# Side-chain edits in a nanobody against a YCII-related domain

The target is a YCII-related domain-containing protein from Micrococcales.

Target sequence: MIAVIASFTDDPARLELRPRHRERLVELHEQGLVVAAGPFGDQSGSLVLFDTDDLDEVRAAIDADPYYSAPGVTVETIQPWSIIAGAIG

Starting nanobody, numbered sequentially along the chain: EVKLVESGGGLVQPGGSLRLSCAASGFTVSYAIMGWYRQTPGKQRDLVADIRADGTTNYGDSVKGRFTISRDNTKNTVYLQMNSLKPEDTAVYYCARLRIKGGLEIFYWGQGTQVTVSS

Structure prediction before any mutation:
Amino acid sequence: MIAVIASFTDDPARLELRPRHRERLVELHEQGLVVAAGPFGDQSGSLVLFDTDDLDEVRAAIDADPYYSAPGVTVETIQPWSIIAGAIG
Amino acid sequence: EVKLVESGGGLVQPGGSLRLSCAASGFTVSYAIMGWYRQTPGKQRDLVADIRADGTTNYGDSVKGRFTISRDNTKNTVYLQMNSLKPEDTAVYYCARLRIKGGLEIFYWGQGTQVTVSS
Repeated sequence: MIAVIASFTDDPARLELRPRHRERLVELHEQGLVVAAGPFGDQSGSLVLFDTDDLDEVRAAIDADPYYSAPGVTVETIQPWSIIAGAIG
Repeated sequence: EVKLVESGGGLVQPGGSLRLSCAASGFTVSYAIMGWYRQTPGKQRDLVADIRADGTTNYGDSVKGRFTISRDNTKNTVYLQMNSLKPEDTAVYYCARLRIKGGLEIFYWGQGTQVTVSS
């Protein structure tokens, strides 16, 4: 799996793009590329877990989403991630 | 559900050309590793060409310079342009999606399309 963490600032551009971004995350989940996605509890950022080991697949999905290029959104982390305990999905 | 449908195979003379198409559904081709493989009876499927999400391509040695893999992301479709065809190119051609997850390579295959190069 690959974890993507973004951080947010308050910017109208981010909020304008958020509804379509959330629809896109649902689409990617239905396609099996995203296993889970959501904001942090304080709304300071987000976590998206991709069900792939291929960083190029994840980068292509990020690059295709205008939300990740918007003012008020910074992609902080793109990291391989493994479950040691528990289950997701 | 992942679905791959090949078309464009047929009978062609040596030196001729064909274009194979692979229509995909259930996933986004432009994010995926897509490939063409071919198989003759009694042998394993051999890589012909693949294309990665970033557009990087790779070719089998016997087809370099004659075959070109491409994609149309608006149609969610992958192509194989085959030029200067030879009798040894005769095979069933399969479209494939490759996923790399959990330390494994996982292939999804189409049904295949026959290409026959003969006089």

The structures and binding effects described here, however plausible, are computed predictions rather than measurements.

1. The first round makes the edit Ala53→Tyr in the nanobody's CDR2, where alanine rests against Asp56 on a target helix. The predicted effect is strongly negative, and the starting design remains the running best. The variant cannot be placed reliably on the target, perhaps because a ring is too large for a space that suits a methyl group.

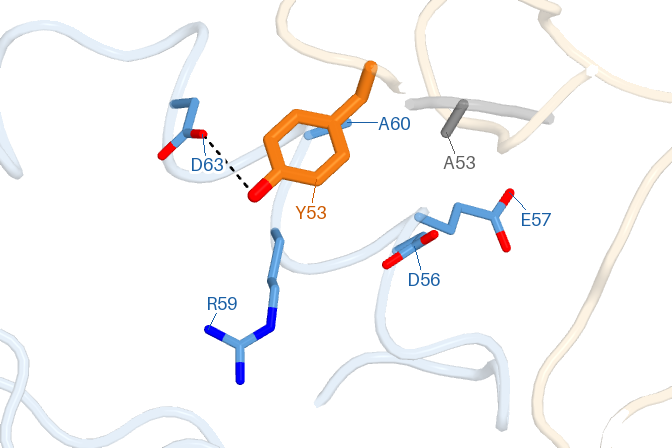
Ala53→Tyr near target Asp56, Glu57 and Ala60, with the old side chain in gray, the new one in orange and target residues in blue. Here and below, any dashes link polar atoms that lie close in one sampled model; the text follows the consensus of the predictions, so the two can differ.

2. Ile100→Leu alters a CDR3 residue whose backbone hydrogen-bonds to target Thr52 and to the backbone of target Asp53. The edit is expected to hurt badly and is dropped. No dependable binding geometry emerges. Isoleucine branches next to the main chain, and that branch may hold the backbone in the shape these bonds require.

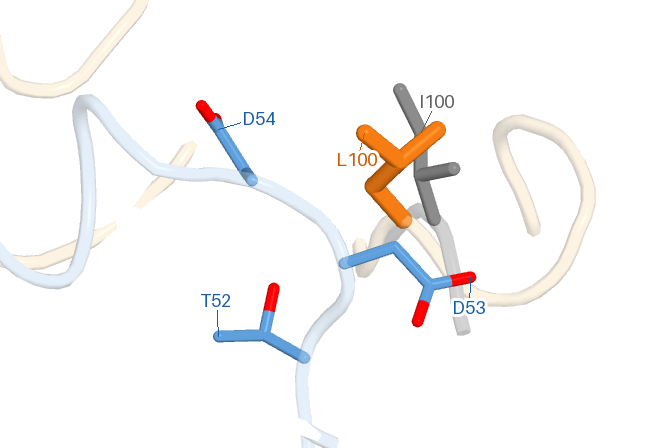
Ile100→Leu beside target Thr52, Asp53 and Asp54.

3. In CDR3, Lys101→Arg replaces a lysine that lies against target Asp51 and forms a salt bridge with it. The predicted effect is large and negative, so lysine stays. Arginine's contacts are uncertain. Since the charge is unchanged, its longer reach and broader tip may be what fits poorly.

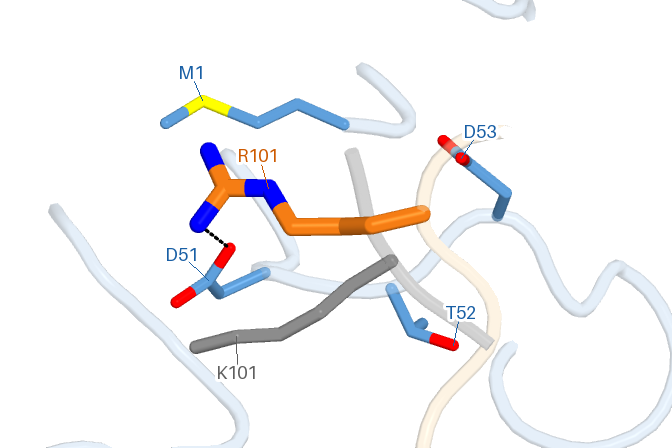
Lys101→Arg with target Met1, Asp51, Thr52 and Asp53.

4. Lys101→Ile puts a branched hydrocarbon in place of the same partner of target Asp51. This is expected to hurt severely, and the running best is unchanged. The model offers no trustworthy complex. Isoleucine cannot form a salt bridge and would probably leave the acidic group less well compensated.

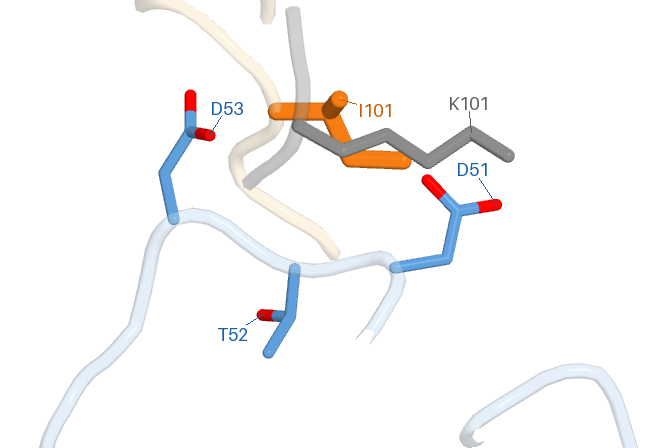
Lys101→Ile overlaid on the earlier design's pose, with target Asp51, Thr52 and Asp53.

5. Ile33→His changes a CDR1 residue that only grazes target Asp54. A strongly negative effect is predicted, and the edit is set aside. The nanobody's placement becomes uncertain, which so light a contact does not explain. Isoleucine may instead support the nanobody's own loops.

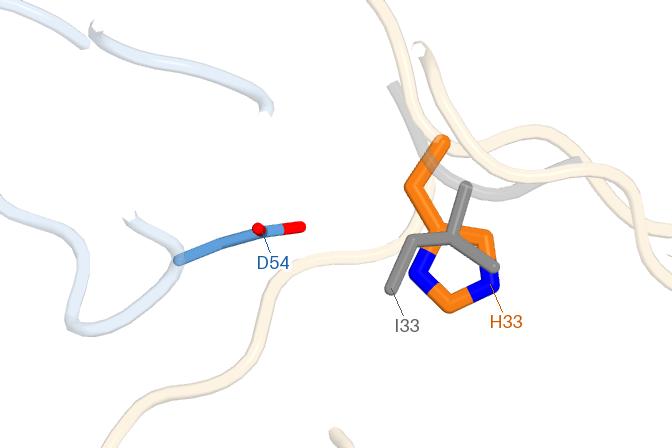
Ile33→His next to target Asp54.

6. Gly102→Arg adds a long, positive side chain where the CDR3 backbone hydrogen-bonds to target Asp53. The edit is expected to hurt greatly, so glycine is retained. No clear bound arrangement is found. Although the charge complements this acidic loop, the backbone may need a conformation that only glycine adopts easily.

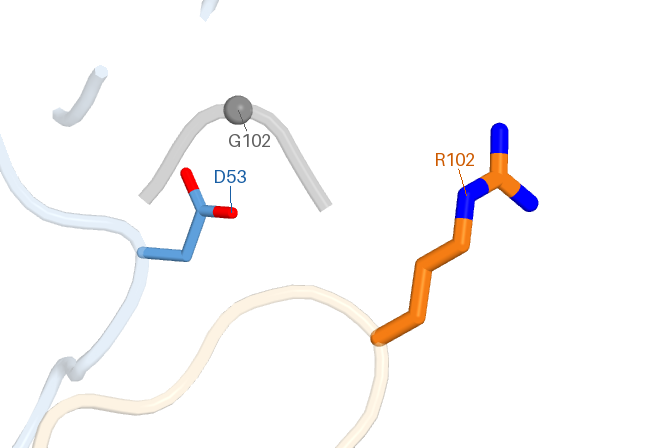
Gly102→Arg superimposed on the earlier design's pose, with target Asp53.

7. In CDR1, Thr28→Leu replaces a threonine that hydrogen-bonds to target Gln31. Relative to the running best, the predicted effect is sharply negative, and threonine stays. Leucine's contacts cannot be assigned with confidence. It has no hydroxyl to offer the glutamine amide, so loss of that bond is a likely cause.

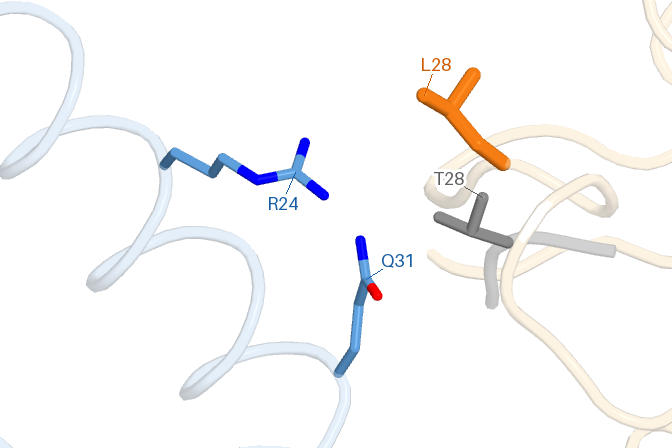
Thr28→Leu with target Arg24 and Gln31.

8. Gly26→His introduces a ring at a CDR1 position in marginal contact with target Gln31. The predicted effect is about neutral, and the running best keeps its glycine. Histidine also just brushes Gln31, which suggests a position on the rim, with room for a side chain but little for it to engage.

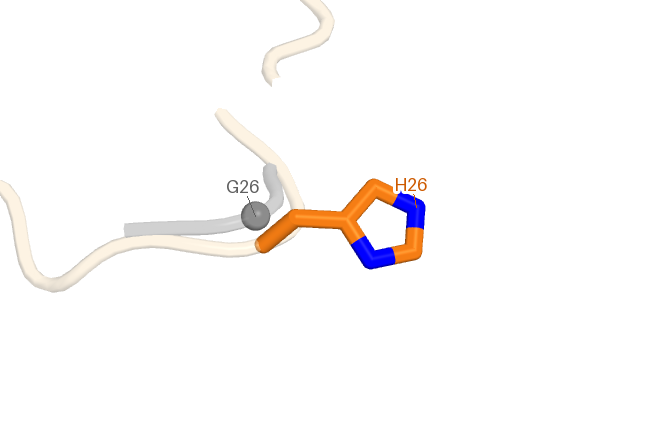
Gly26→His, with no target residue near enough to be drawn.

9. Tyr31→Lys changes a CDR1 residue that hydrogen-bonds to target Arg24 and sits against Leu28, Ala60, Ala61 and Ala64 on the target's helices. It is expected to hurt a great deal and is not kept. The complex is left poorly defined. A flexible, charged chain is probably a poor substitute for a flat ring on this nonpolar patch.

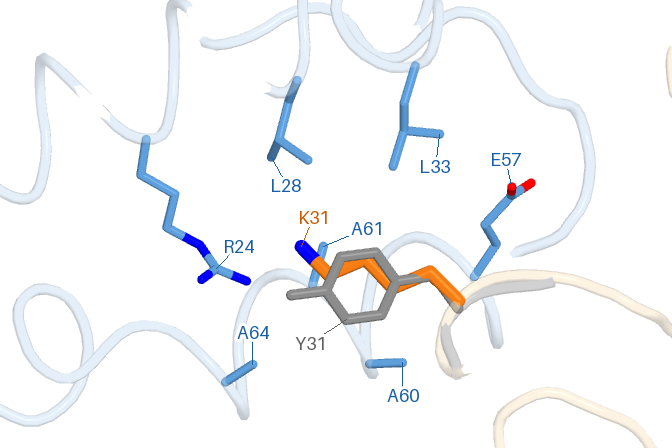
Tyr31→Lys overlaid on the earlier design's pose, among target Arg24, Leu28, Ala60, Ala61 and Ala64.

10. Tyr31→Arg exchanges the same ring, with its bond to target Arg24 and its leucine and alanine neighbours, for a side chain ending in a flat cation. The predicted effect is strongly negative, and tyrosine remains. No convincing placement results. Like lysine, arginine would bring positive charge onto a hydrophobic surface close to Arg24, which may account for both outcomes.

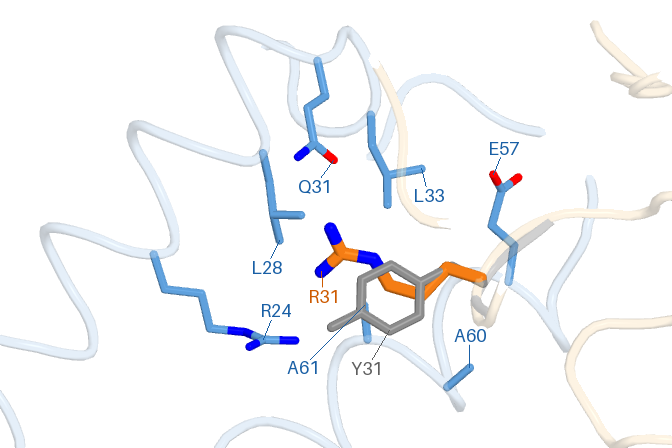
Tyr31→Arg set on the earlier design's pose, among target Arg24, Leu28, Leu33, Ala60 and Ala61.

11. Phe27→Ser edits a CDR1 residue that makes only glancing contact with target Gln31. This round's variant is expected to be hurt badly and is discarded. Its binding mode is unresolved, and the original contact says little about why. Phenylalanine here often tucks into the body of a nanobody, so it may brace CDR1.

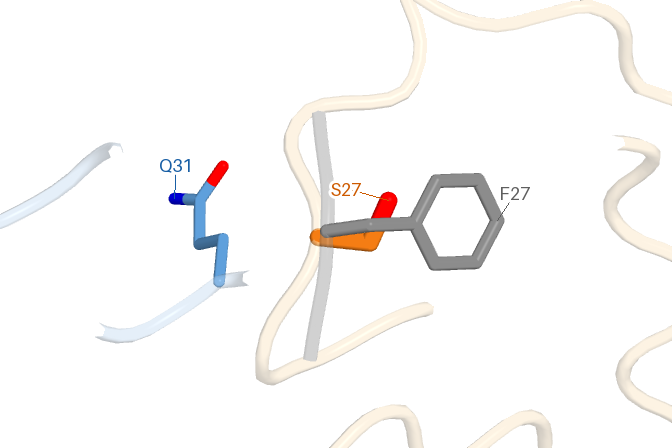
Phe27→Ser near target Gln31.

12. Gly103→Phe places an aromatic ring on the second CDR3 glycine whose backbone hydrogen-bonds to target Asp53. A large negative effect is predicted, leaving the running best as it is. The model does not settle on a reliable interface. As at position 102, a side chain may crowd or reshape the loop that presents the backbone to the aspartate.

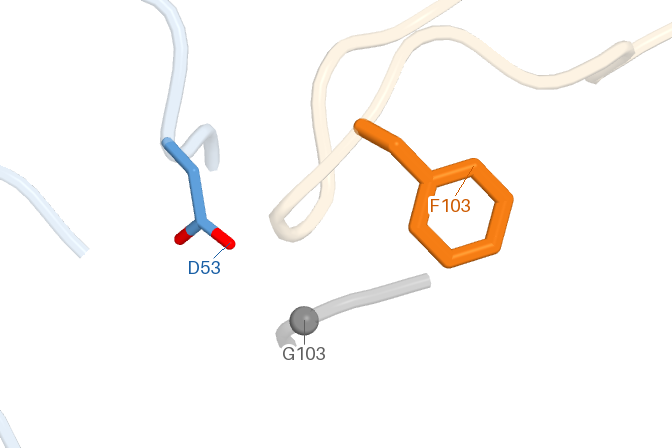
Gly103→Phe overlaid on the earlier design's pose, beside target Asp53.

13. Arg99→Tyr replaces a CDR3 arginine that hydrogen-bonds to the target backbone at Gly32 and Asp51. The edit is expected to hurt severely and goes no further. Where tyrosine would sit is unclear. Its single hydroxyl probably cannot link two target loops as arginine's several donors do, and it offers no positive charge to an acidic neighbourhood.

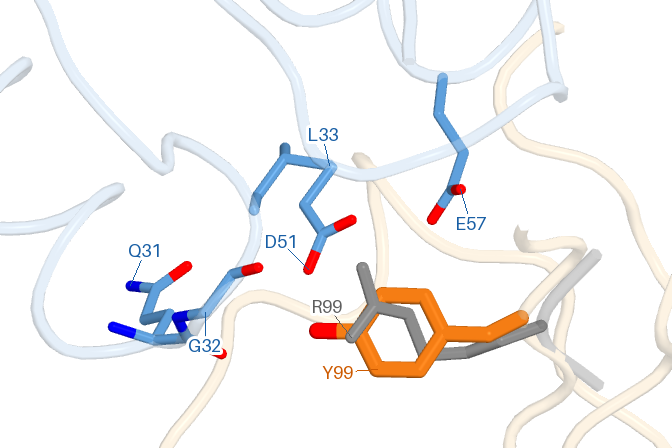
Arg99→Tyr with target Gln31, Gly32, Leu33, Asp51 and Glu57.

14. Ile100→Tyr puts a ring on the residue whose main chain bonds to target Thr52 and Asp53. The predicted effect is heavily negative, so isoleucine stays. No credible bound structure is obtained. Tyrosine and leucine both lack a branch at the β-carbon, consistent with the idea that this feature helps to shape the loop.

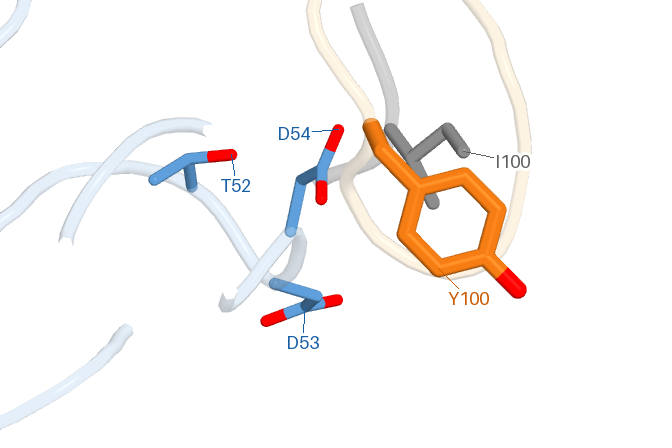
Ile100→Tyr beside target Thr52, Asp53 and Asp54.

15. Lys101→Val substitutes a short, nonpolar side chain for the lysine paired with target Asp51. Valine is expected to hurt greatly and is not adopted. Its contacts remain undetermined. Taken with arginine and isoleucine, the result suggests that this site depends on both the charge and the slender shape of lysine.

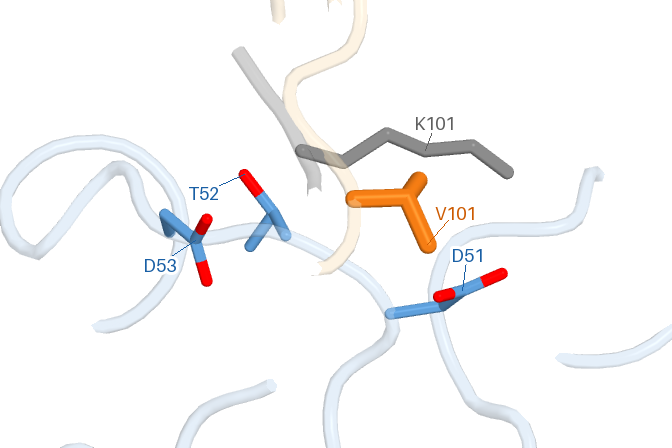
Lys101→Val superimposed on the earlier design's pose, with target Asp51, Thr52 and Asp53.

16. Thr28→Ala trims the hydrogen-bond partner of target Gln31 to a methyl group. The predicted effect is strongly negative, and the starting design is still the running best. The variant has no well-supported position on the target. Larger and smaller nonpolar residues fare alike here, which points to the missing hydroxyl more than to size.

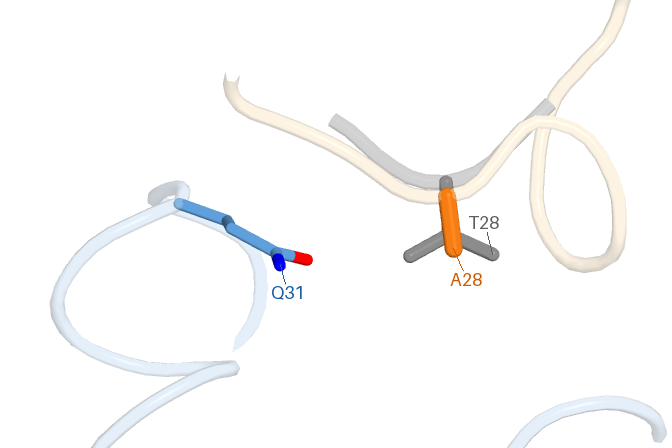
Thr28→Ala next to target Gln31.

17. Ala32→Ser adds a hydroxyl to a CDR1 residue that lightly contacts target Glu57. The predicted effect is positive, and this variant becomes the running best. Serine still only skims Glu57, while the nanobody's Arg99 loses its hydrogen bond to the backbone of target Gly32. These contacts do not explain the gain, though a small polar group may be more comfortable beside a carboxylate.

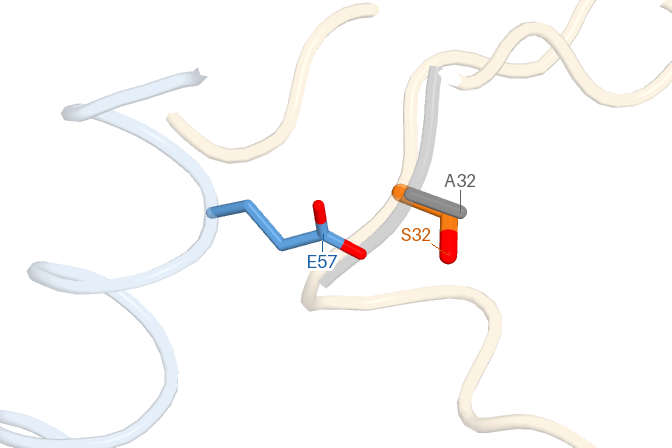
Ala32→Ser near target Glu57.

18. With Ser32 in place, Tyr31→Phe removes the hydroxyl from the ring that bonds to target Arg24 and covers target Leu28, Ala60, Ala61 and Ala64. The edit is expected to help and is carried forward. Phenylalanine gives up the hydrogen bond but keeps the nonpolar contacts. Together with the lysine and arginine rounds, this implies that the hydrophobic ring is what matters, and that the hydroxyl may cost more to strip of water than its bond repays.

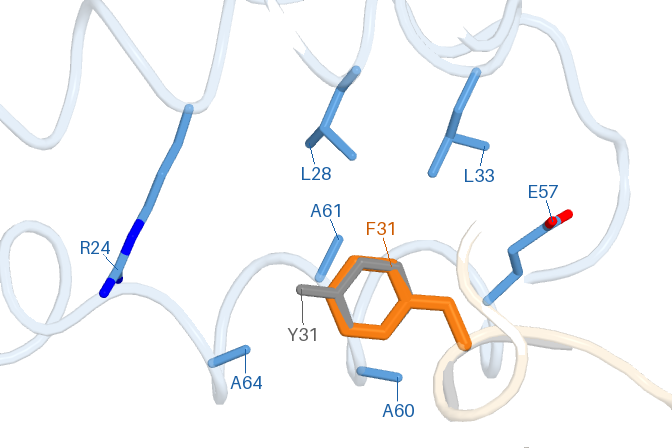
Tyr31→Phe among target Arg24, Leu28, Leu33, Ala60, Ala61 and Ala64.

19. Asp54→Ser replaces an aspartate in the nanobody's CDR2 that lies close to the like charge of target Asp56. A positive effect is predicted, and the edit joins the running best. Serine nestles against Asp56, and relief of charge repulsion is the likely benefit. Elsewhere, the nanobody's Phe31 gains contact with target Leu33, its Ala53 meets target Glu57, and its Lys101 lies against target Asp51 as it does in the starting design. The salt bridge from nanobody Arg97 to target Glu57 is lost.

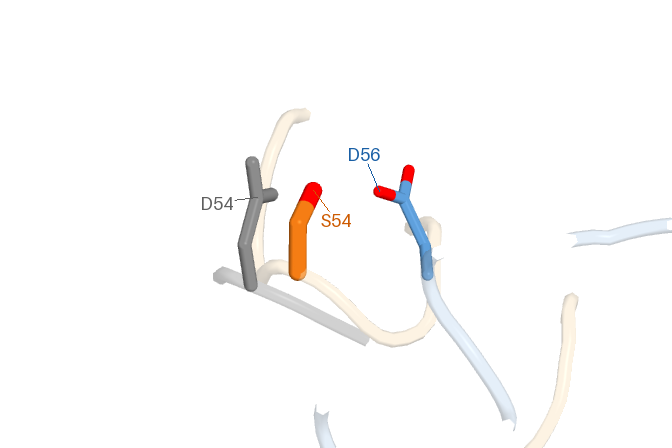
Asp54→Ser beside target Asp56.

The best design overall carries Tyr31→Phe, Ala32→Ser and Asp54→Ser. Their combined predicted effect relative to the start is strongly positive, and the interface is modelled with confidence.

Final nanobody: EVKLVESGGGLVQPGGSLRLSCAASGFTVSFSIMGWYRQTPGKQRDLVADIRASGTTNYGDSVKGRFTISRDNTKNTVYLQMNSLKPEDTAVYYCARLRIKGGLEIFYWGQGTQVTVSS

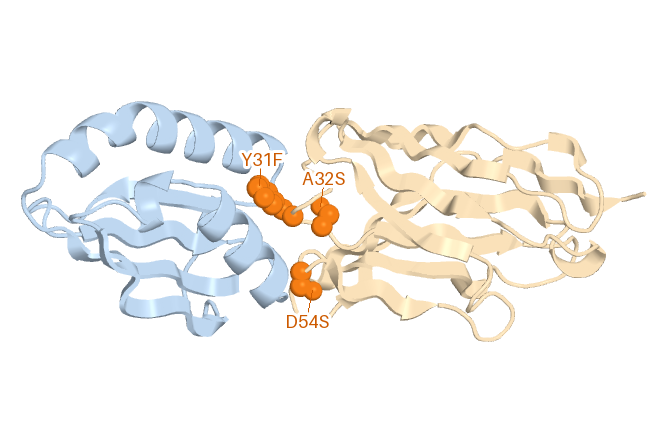
The whole final complex, with the target in pale blue, the nanobody in pale orange and the side chains that differ from the start as orange spheres.

Against this target, the predictions favor a binder that covers a small hydrophobic patch while holding an acidic loop. Nanobody position 31 serves the patch, formed by target Leu28, Leu33, Ala60, Ala61 and Ala64. Phenylalanine is preferred there to tyrosine, and both are far preferable to lysine or arginine. Nearby, Thr28 supplies hydrogen bonding to target Gln31, and serine is favored over alanine at position 32.

CDR3 holds the acidic loop. In the final model, its Arg99 again reaches the target backbone at both Gly32 and Asp51, and joins Lys101 in forming salt bridges to Asp51. The backbones of nanobody Ile100, Gly102 and Gly103 bond to target Asp53. The predictions favor leaving this stretch intact, since bulk on the glycines and even conservative exchanges at positions 100 and 101 are expected to hurt badly.

Opposite target Asp56, they favor small, uncharged residues in CDR2, avoiding a large ring at position 53 and a negative charge at position 54. They also favor keeping the nanobody's Phe27 and Ile33, which hardly meet the target but may support the residues that do.